Mutating a nanobody against a cyclophilin-like protein from Cohaesibacter

The target is a cyclophilin-like protein from Cohaesibacter, possibly a single domain of it: MLVIASVGTSGAKAEEGKTKAMATETRITLTIKGTVINAVLNDSKTAKDLLDRLPLTLQLQGYEFDFCGVMPEGLAYKESDATTGWKNGDIAFGPGANWFTILYGGEEQSGDSGPLVKFGRISDPLSRLDALPRSISVTLAKAD

The starting nanobody, numbered sequentially like the target, is: EVQLVESGGGLVQAGGSLRLSCVASGIDDFDNRIAWYRQPPGNERDWVATIMGDVTNQADSVKGRFTVSRDNAKNTLYLQMNSLEPEDTATYYCWDMMRPIWGQGTLVTVSS

The two are predicted to dock like this:
């Protein structure tokens, strides 16, 4: 018996991972002066903590690779979830400093950066962020 | 090339004050997000305080005692430390999260 059970459902591990992530992902919106940007949060401890606080408005500043701001209260997280590096599109929390960041660039240069807790991602094309000003007020809310 | 240089550490009696400096070079936009960290002897680095634009935040253990400020003309951040306690003994670092560049830090020793 192969084990195609292991491999034929090989997409199964990936599918289970993706399915679990998709089944437990929560859709949110980021609203900036009438512009609505779609995102998803995963099922991490950090994502669940943020969801309990929505709707939430944050002041973010634009930088070369991200929009970033300081949260008044830090998000809960598992130590093992705080890792170096990121992918463009990640929504992340910086423990200690309480950084909330939306990462849109620099993933190839990110390997030693952080640690950050990646707990969500932008689901719209990242080019939608290009038109935003450098200083933004972002309201995060659960999507319907 | 980006460099962050900490200075101002030293030996101080409990209850005393010190002001640490963080001078940045190679950064064109210094009004970014810089944080102060400290590493007590034999322990991991702990976050102390952050300044990002006009917003500051401090760890609970130093609230009311430490103040972060910036002098943009000198590309310098400061950490004003008041009412120092022996538990504040550590090597202090300034750090930019997006560029994980750690300097040698500056040692603060608080004697009782």

All structures and effects described here are computed predictions, not measurements.

Round 1. The binder receives R33Y, V55F and P100I. R33, in CDR1, lies against target Y63, C68 and W99 and forms a salt bridge with D66. V55, in CDR2, grazes target V70, and P100, in CDR3, meets target D112 and S113. The variant is predicted to bind less favorably than the incumbent, which is still the starting design. It has no reliable pose, but tyrosine cannot supply the charge that pairs with D66, which may contribute.

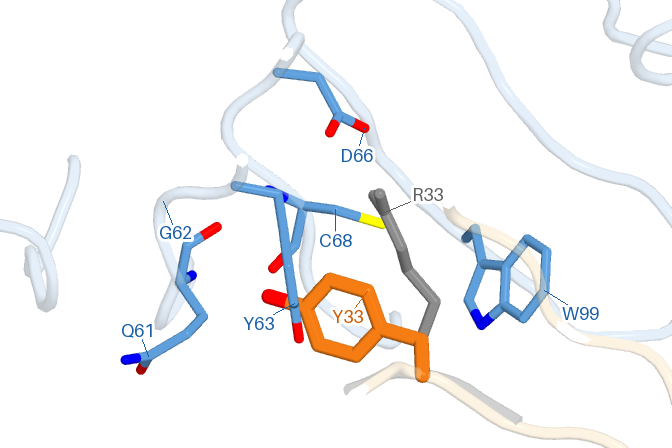
R33Y, overlaid on the earlier pose, near target Y63, D66, C68 and W99, with the old side chain gray, the new one orange and the target's residues blue. Dashes in these pictures mark polar contacts in a single prediction; only those that persist from model to model count as bonds in the text.

Round 2. D29N, N32R and R33I all fall in CDR1, where D29 pairs with target R134, N32 touches target Y63 and R33 pairs with target D66. With these mutations, the predicted interaction is undermined. The placement is uncertain, and removing the charges behind both salt bridges is a plausible cost.

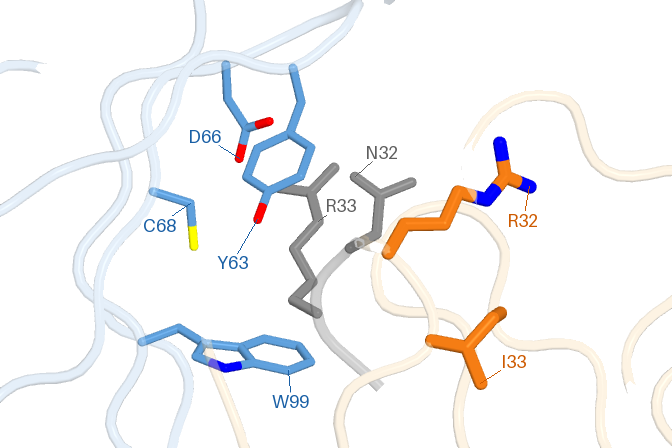
R33I and N32R, overlaid on the earlier pose, near target Y63, D66 and W99.

Round 3. D31V, R33P and P100S replace a residue with no lasting target contact, the partner of target D66, and the proline beside target D112 and S113. The variant looks like a worse binder in the prediction and docks ambiguously. Proline at 33 removes a charge and restricts the backbone, and either could matter.

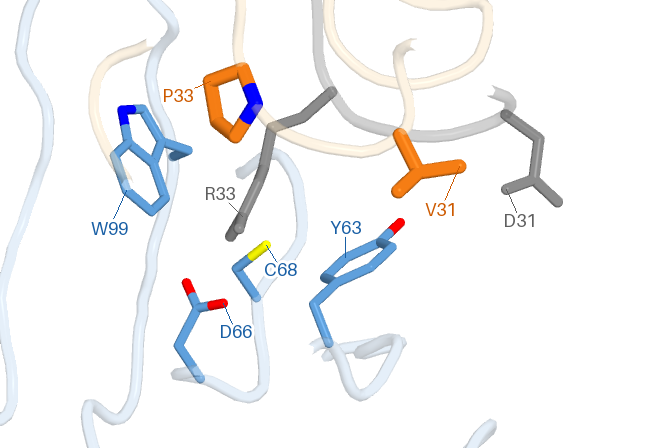
R33P and D31V with target Y63, D66, C68 and W99.

Round 4. The mutations are D29E, D31G, T50K and V55H. D29 pairs with target R134, D31 makes no stable contact, T50 rests on target W99 and V55 brushes target V70. Modelled binding is less favorable than the incumbent's. No dependable pose emerges, though a long, charged lysine may fit poorly where the small threonine sits.

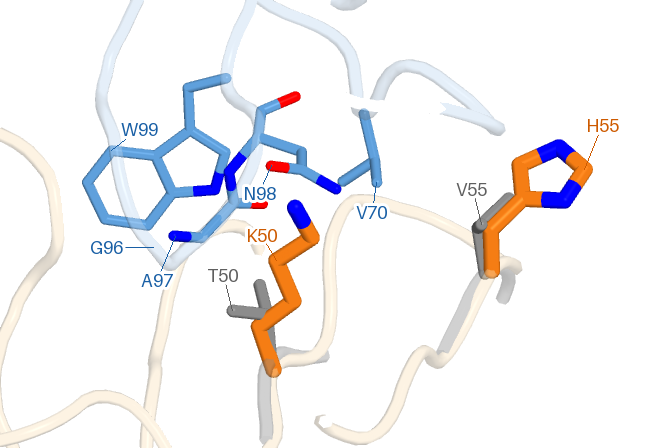
T50K and V55H, overlaid on the earlier pose, near target V70, A97 and W99.

Round 5. N32S, R33K, M52I and V55P alter the binder's contacts with target Y63, D66 and V70. M52, in CDR2, spans target C68, G69, V70 and W99. The computed interaction is weakened, and the geometry is unresolved. Keeping a positive charge at 33 is evidently not enough in this combination.

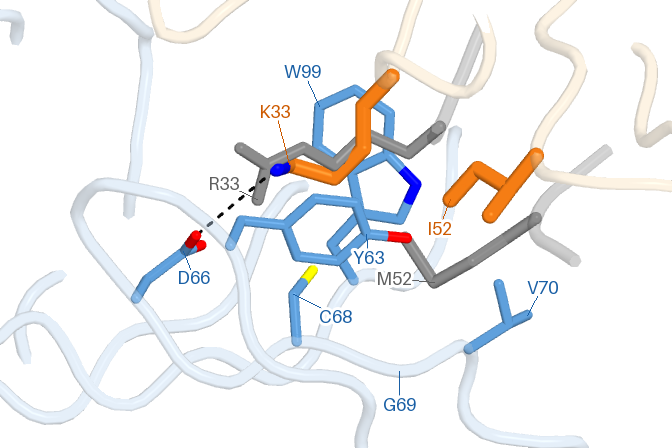
R33K and M52I with target D66, C68, V70 and W99.

Round 6. N32H, M52Q, G53N and M98A come together. N32 meets target Y63, M52 covers the strand at target C68 to V70, and G53 has no regular partner. M98, in CDR3, touches target F65, D66 and W86. The prediction suggests a worse binder than the incumbent. Without a trustworthy pose, the loss cannot be assigned to any one mutation.

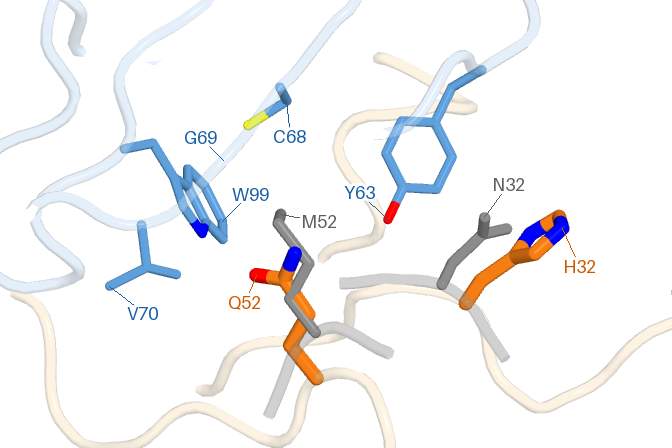
M52Q and N32H with target Y63, C68, V70 and W99.

Round 7. D29R, T50N, W95F and P100E act on the partner of target R134, two residues lying against target W99, and the proline next to target D112. The variant is expected to bind less favorably and finds no clear position. R29 and E100 would each face a like charge in the old pose, so repulsion is one possible cause.

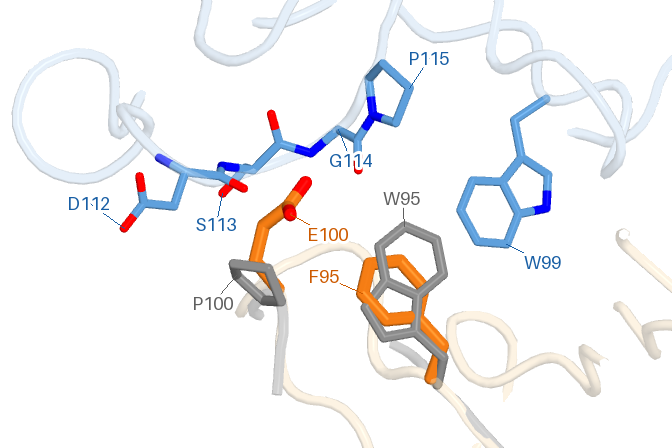
P100E and W95F, overlaid on the earlier pose, near target W99, D112 and S113.

Round 8. D31N and R99N neutralize two binder charges. D31 has no stable contact, while R99, in CDR3, forms a salt bridge with target E64. The predicted interaction is reinforced, and the variant becomes the incumbent. Neither asparagine touches the target consistently, so the contacts do not explain the gain, though the E64 bridge appears dispensable.

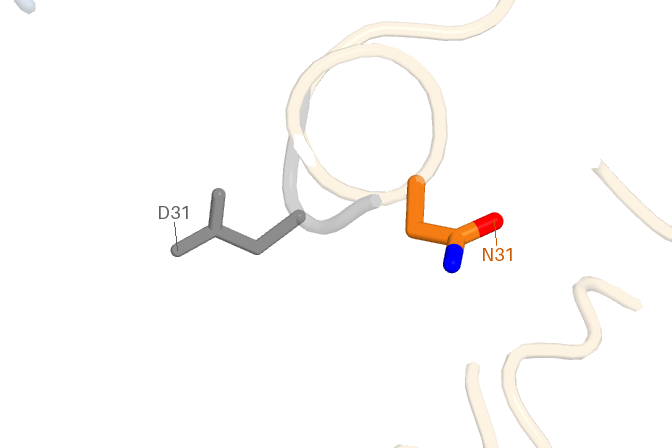
D31N, with no target residue close enough to be drawn.

Round 9. M52V and P100V put valines in place of the methionine along target C68 to V70 and the proline beside target D112 and S113. The model makes this a far worse binder than the new incumbent. Its pose is doubtful, but a short, branched side chain at 52 may fail to reach along the strand.

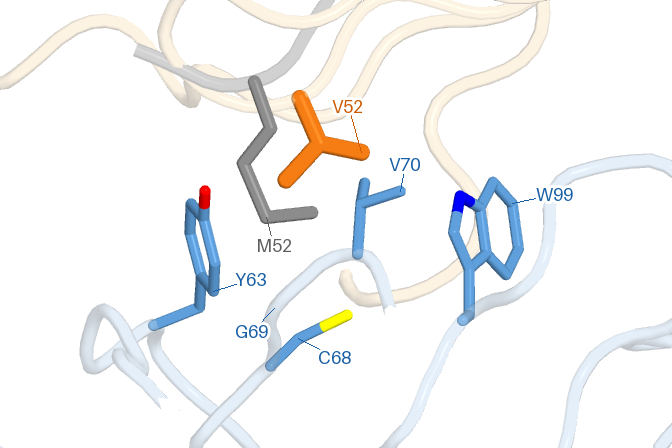
M52V with target C68, G69 and V70.

Round 10. The mutations are M52Q, N57A and M98P. M52 covers target C68 to V70, N57 in CDR2 skims target V70 and N98, and M98 now lies against target D66, W86 and L103. Computed binding is far less favorable, with no settled pose. Proline at 98 could distort CDR3, although its effect is not isolated.

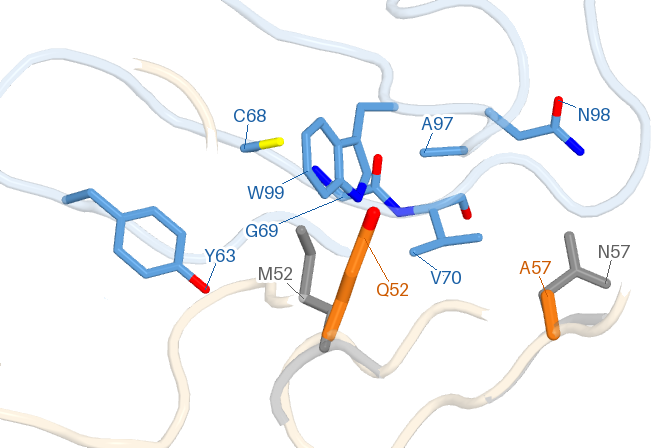
M52Q and N57A, overlaid on the earlier pose, near target C68, V70 and N98.

Round 11. I34M, N57A and M97K change a CDR1 residue that grazes target W99, the light contact with target V70 and N98, and a CDR3 methionine against target W99 and L116. The computed interaction is severely undermined, and the placement is unreliable. With R33 already paired to target D66, the lysine may bring a charge that has no free partner.

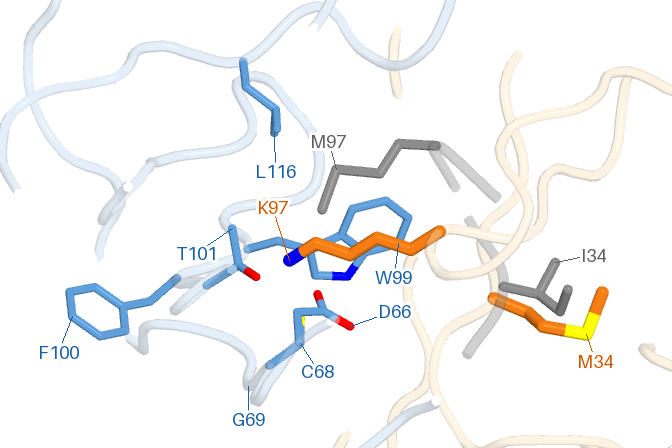
M97K and I34M, overlaid on the earlier pose, near target D66, W99 and L116.

Round 12. R33T, M52S and D96N shorten the partner of target D66 and the methionine over target C68 to V70, and neutralize a CDR3 residue with no lasting contact. The variant looks like a far worse binder in the prediction. No pose is convincing, but the small side chains probably leave the target's surface uncovered and D66 unpaired.

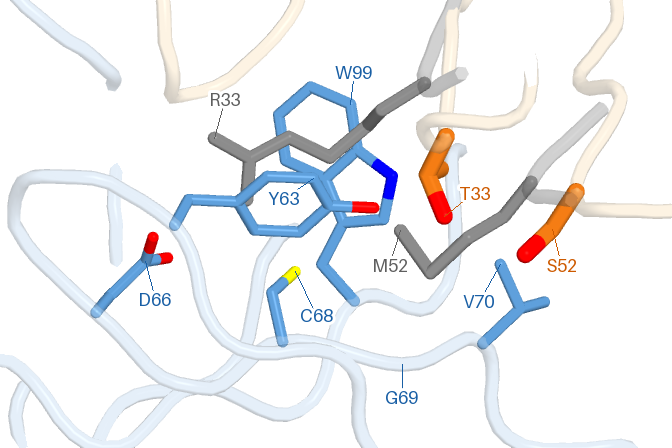
R33T and M52S with target Y63, D66, C68 and V70.

Round 13. I27L alters a CDR1 residue without a regular contact, and P100R replaces the proline at target D112 and S113. The variant is predicted to bind far less favorably and has no well-defined pose. Arginine might be expected to suit D112, but every variant replacing P100 has lost. The proline may shape CDR3, though it is never mutated alone.

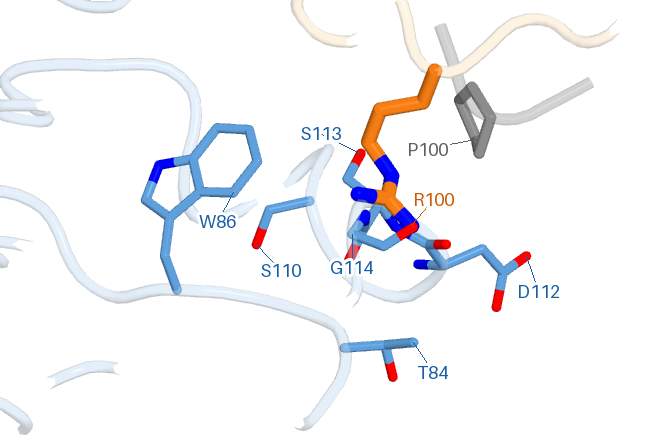
P100R, overlaid on the earlier pose, near target W86, D112 and S113.

Round 14. R33L, M52Q, N57A and M97K are combined. R33 holds the salt bridge with target D66, M52 covers target C68 to V70, N57 skims target V70 and N98, and M97 meets target W99 and L116. The predicted interaction is greatly reinforced, and all four mutations pass into the incumbent. The pose shifts, and K97 takes over the bridge to D66 and the contacts with target Y63, C68 and W99. L33 lies against target V70 and W99 while its backbone hydrogen-bonds to Y63. Q52 bonds to the target backbone at C68 and V70, and A57 nestles against target P72 and N98. Framework Y37 gains a bond to the backbone of target G96, while binder A35 and T50 leave W99. Since M52Q, N57A and M97K all appear in losing variants, the gain seems to depend on the combination. Plausibly, leucine vacates the charged role just as lysine fills it.

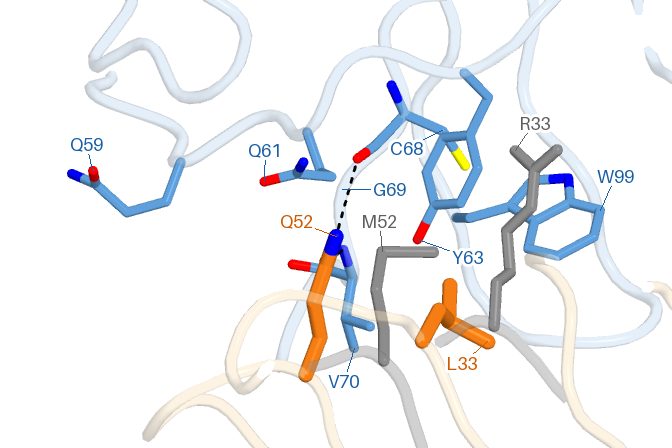
M52Q and R33L with target Y63, C68, V70 and W99.

Round 15. N32H, V55I and Q58Y follow. N32 now hydrogen-bonds to target Y63, V55 rests on target V70 and P72, and Q58 in CDR2 has no stable contact. The variant looks like a better binder in the model and becomes the incumbent. H32 lies against Y63, and I55 extends to target Q59, while Y58 makes no lasting contact. Binder Q52 trades its bond with V70 for one with Y63. Fuller surface coverage may account for the gain, but no mutation is isolated.

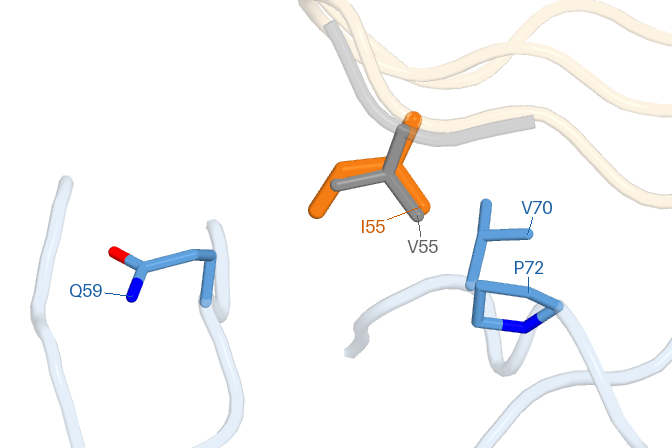
V55I with target Q59, V70 and P72.

Round 16. The mutations are L33Y, T50P, I55V and A57G. L33 meets target Y63, V70 and W99, and T50 touches target V70 and bonds to the backbone of A97. I55 covers target Q59, V70 and P72, and A57 meets target P72 and N98. Modelled binding is less favorable, so the incumbent stays. Y33 keeps leucine's contacts and adds a bond to the A97 backbone, which P50 no longer makes. V55 falls short of Q59, and G57 only brushes V70 and P72. In the framework, W47 gains a bond to the backbone of target P95, but Y37 loses its bond to G96. Thinner CDR2 contact probably outweighs the additions.

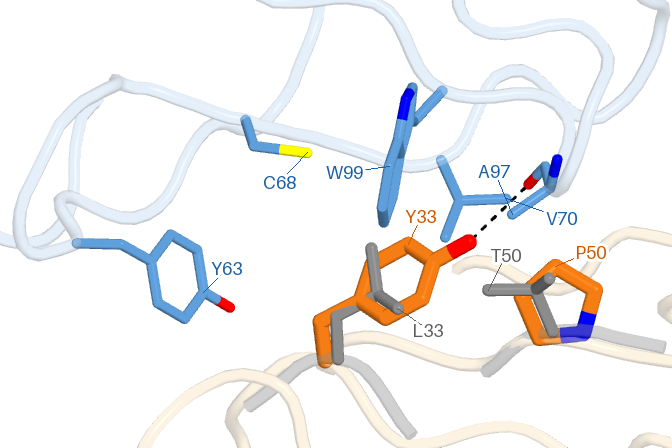
L33Y and T50P with target Y63, V70, A97 and W99.

The best design is that of round 15, which carries the mutations of rounds 8, 14 and 15. It has a confidently modelled interface and is predicted to bind far better than the start: EVQLVESGGGLVQAGGSLRLSCVASGIDDFNHLIAWYRQPPGNERDWVATIQGDITAYADSVKGRFTVSRDNAKNTLYLQMNSLEPEDTATYYCWDKMNPIWGQGTLVTVSS

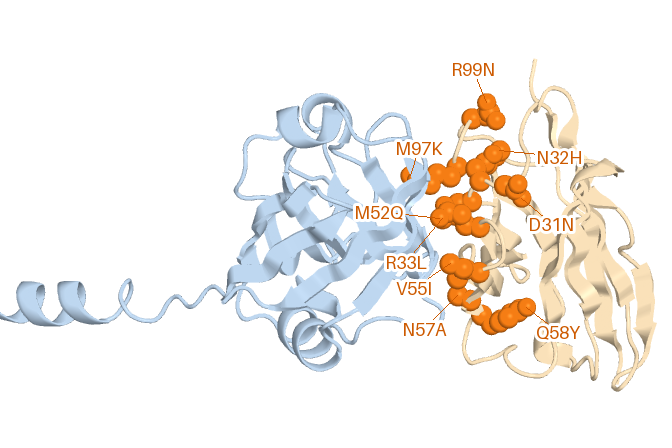
The final complex, with the target pale blue, the binder pale orange and the side chains that differ from the start as orange spheres.

The predictions favor a binder that covers target Y63, C68, V70 and W99 while supplying a positive charge to D66. Lysine at binder 97, together with leucine at 33, does this best among the designs tried, with W95 against target W99 and H32 and M98 against Y63. In CDR2, the favored set is glutamine at 52 and threonine at 50 to hydrogen-bond with the target's backbone, and isoleucine at 55 and alanine at 57 to give nonpolar cover around P72. Framework Y37 and W47 engage the target loop at G96. The predictions argue against removing the charge at 33 without a replacement, adding K97 while R33 remains, shrinking the CDR2 contacts, or replacing P100. Because the mutations always come in groups, these preferences apply to combinations more securely than to single residues.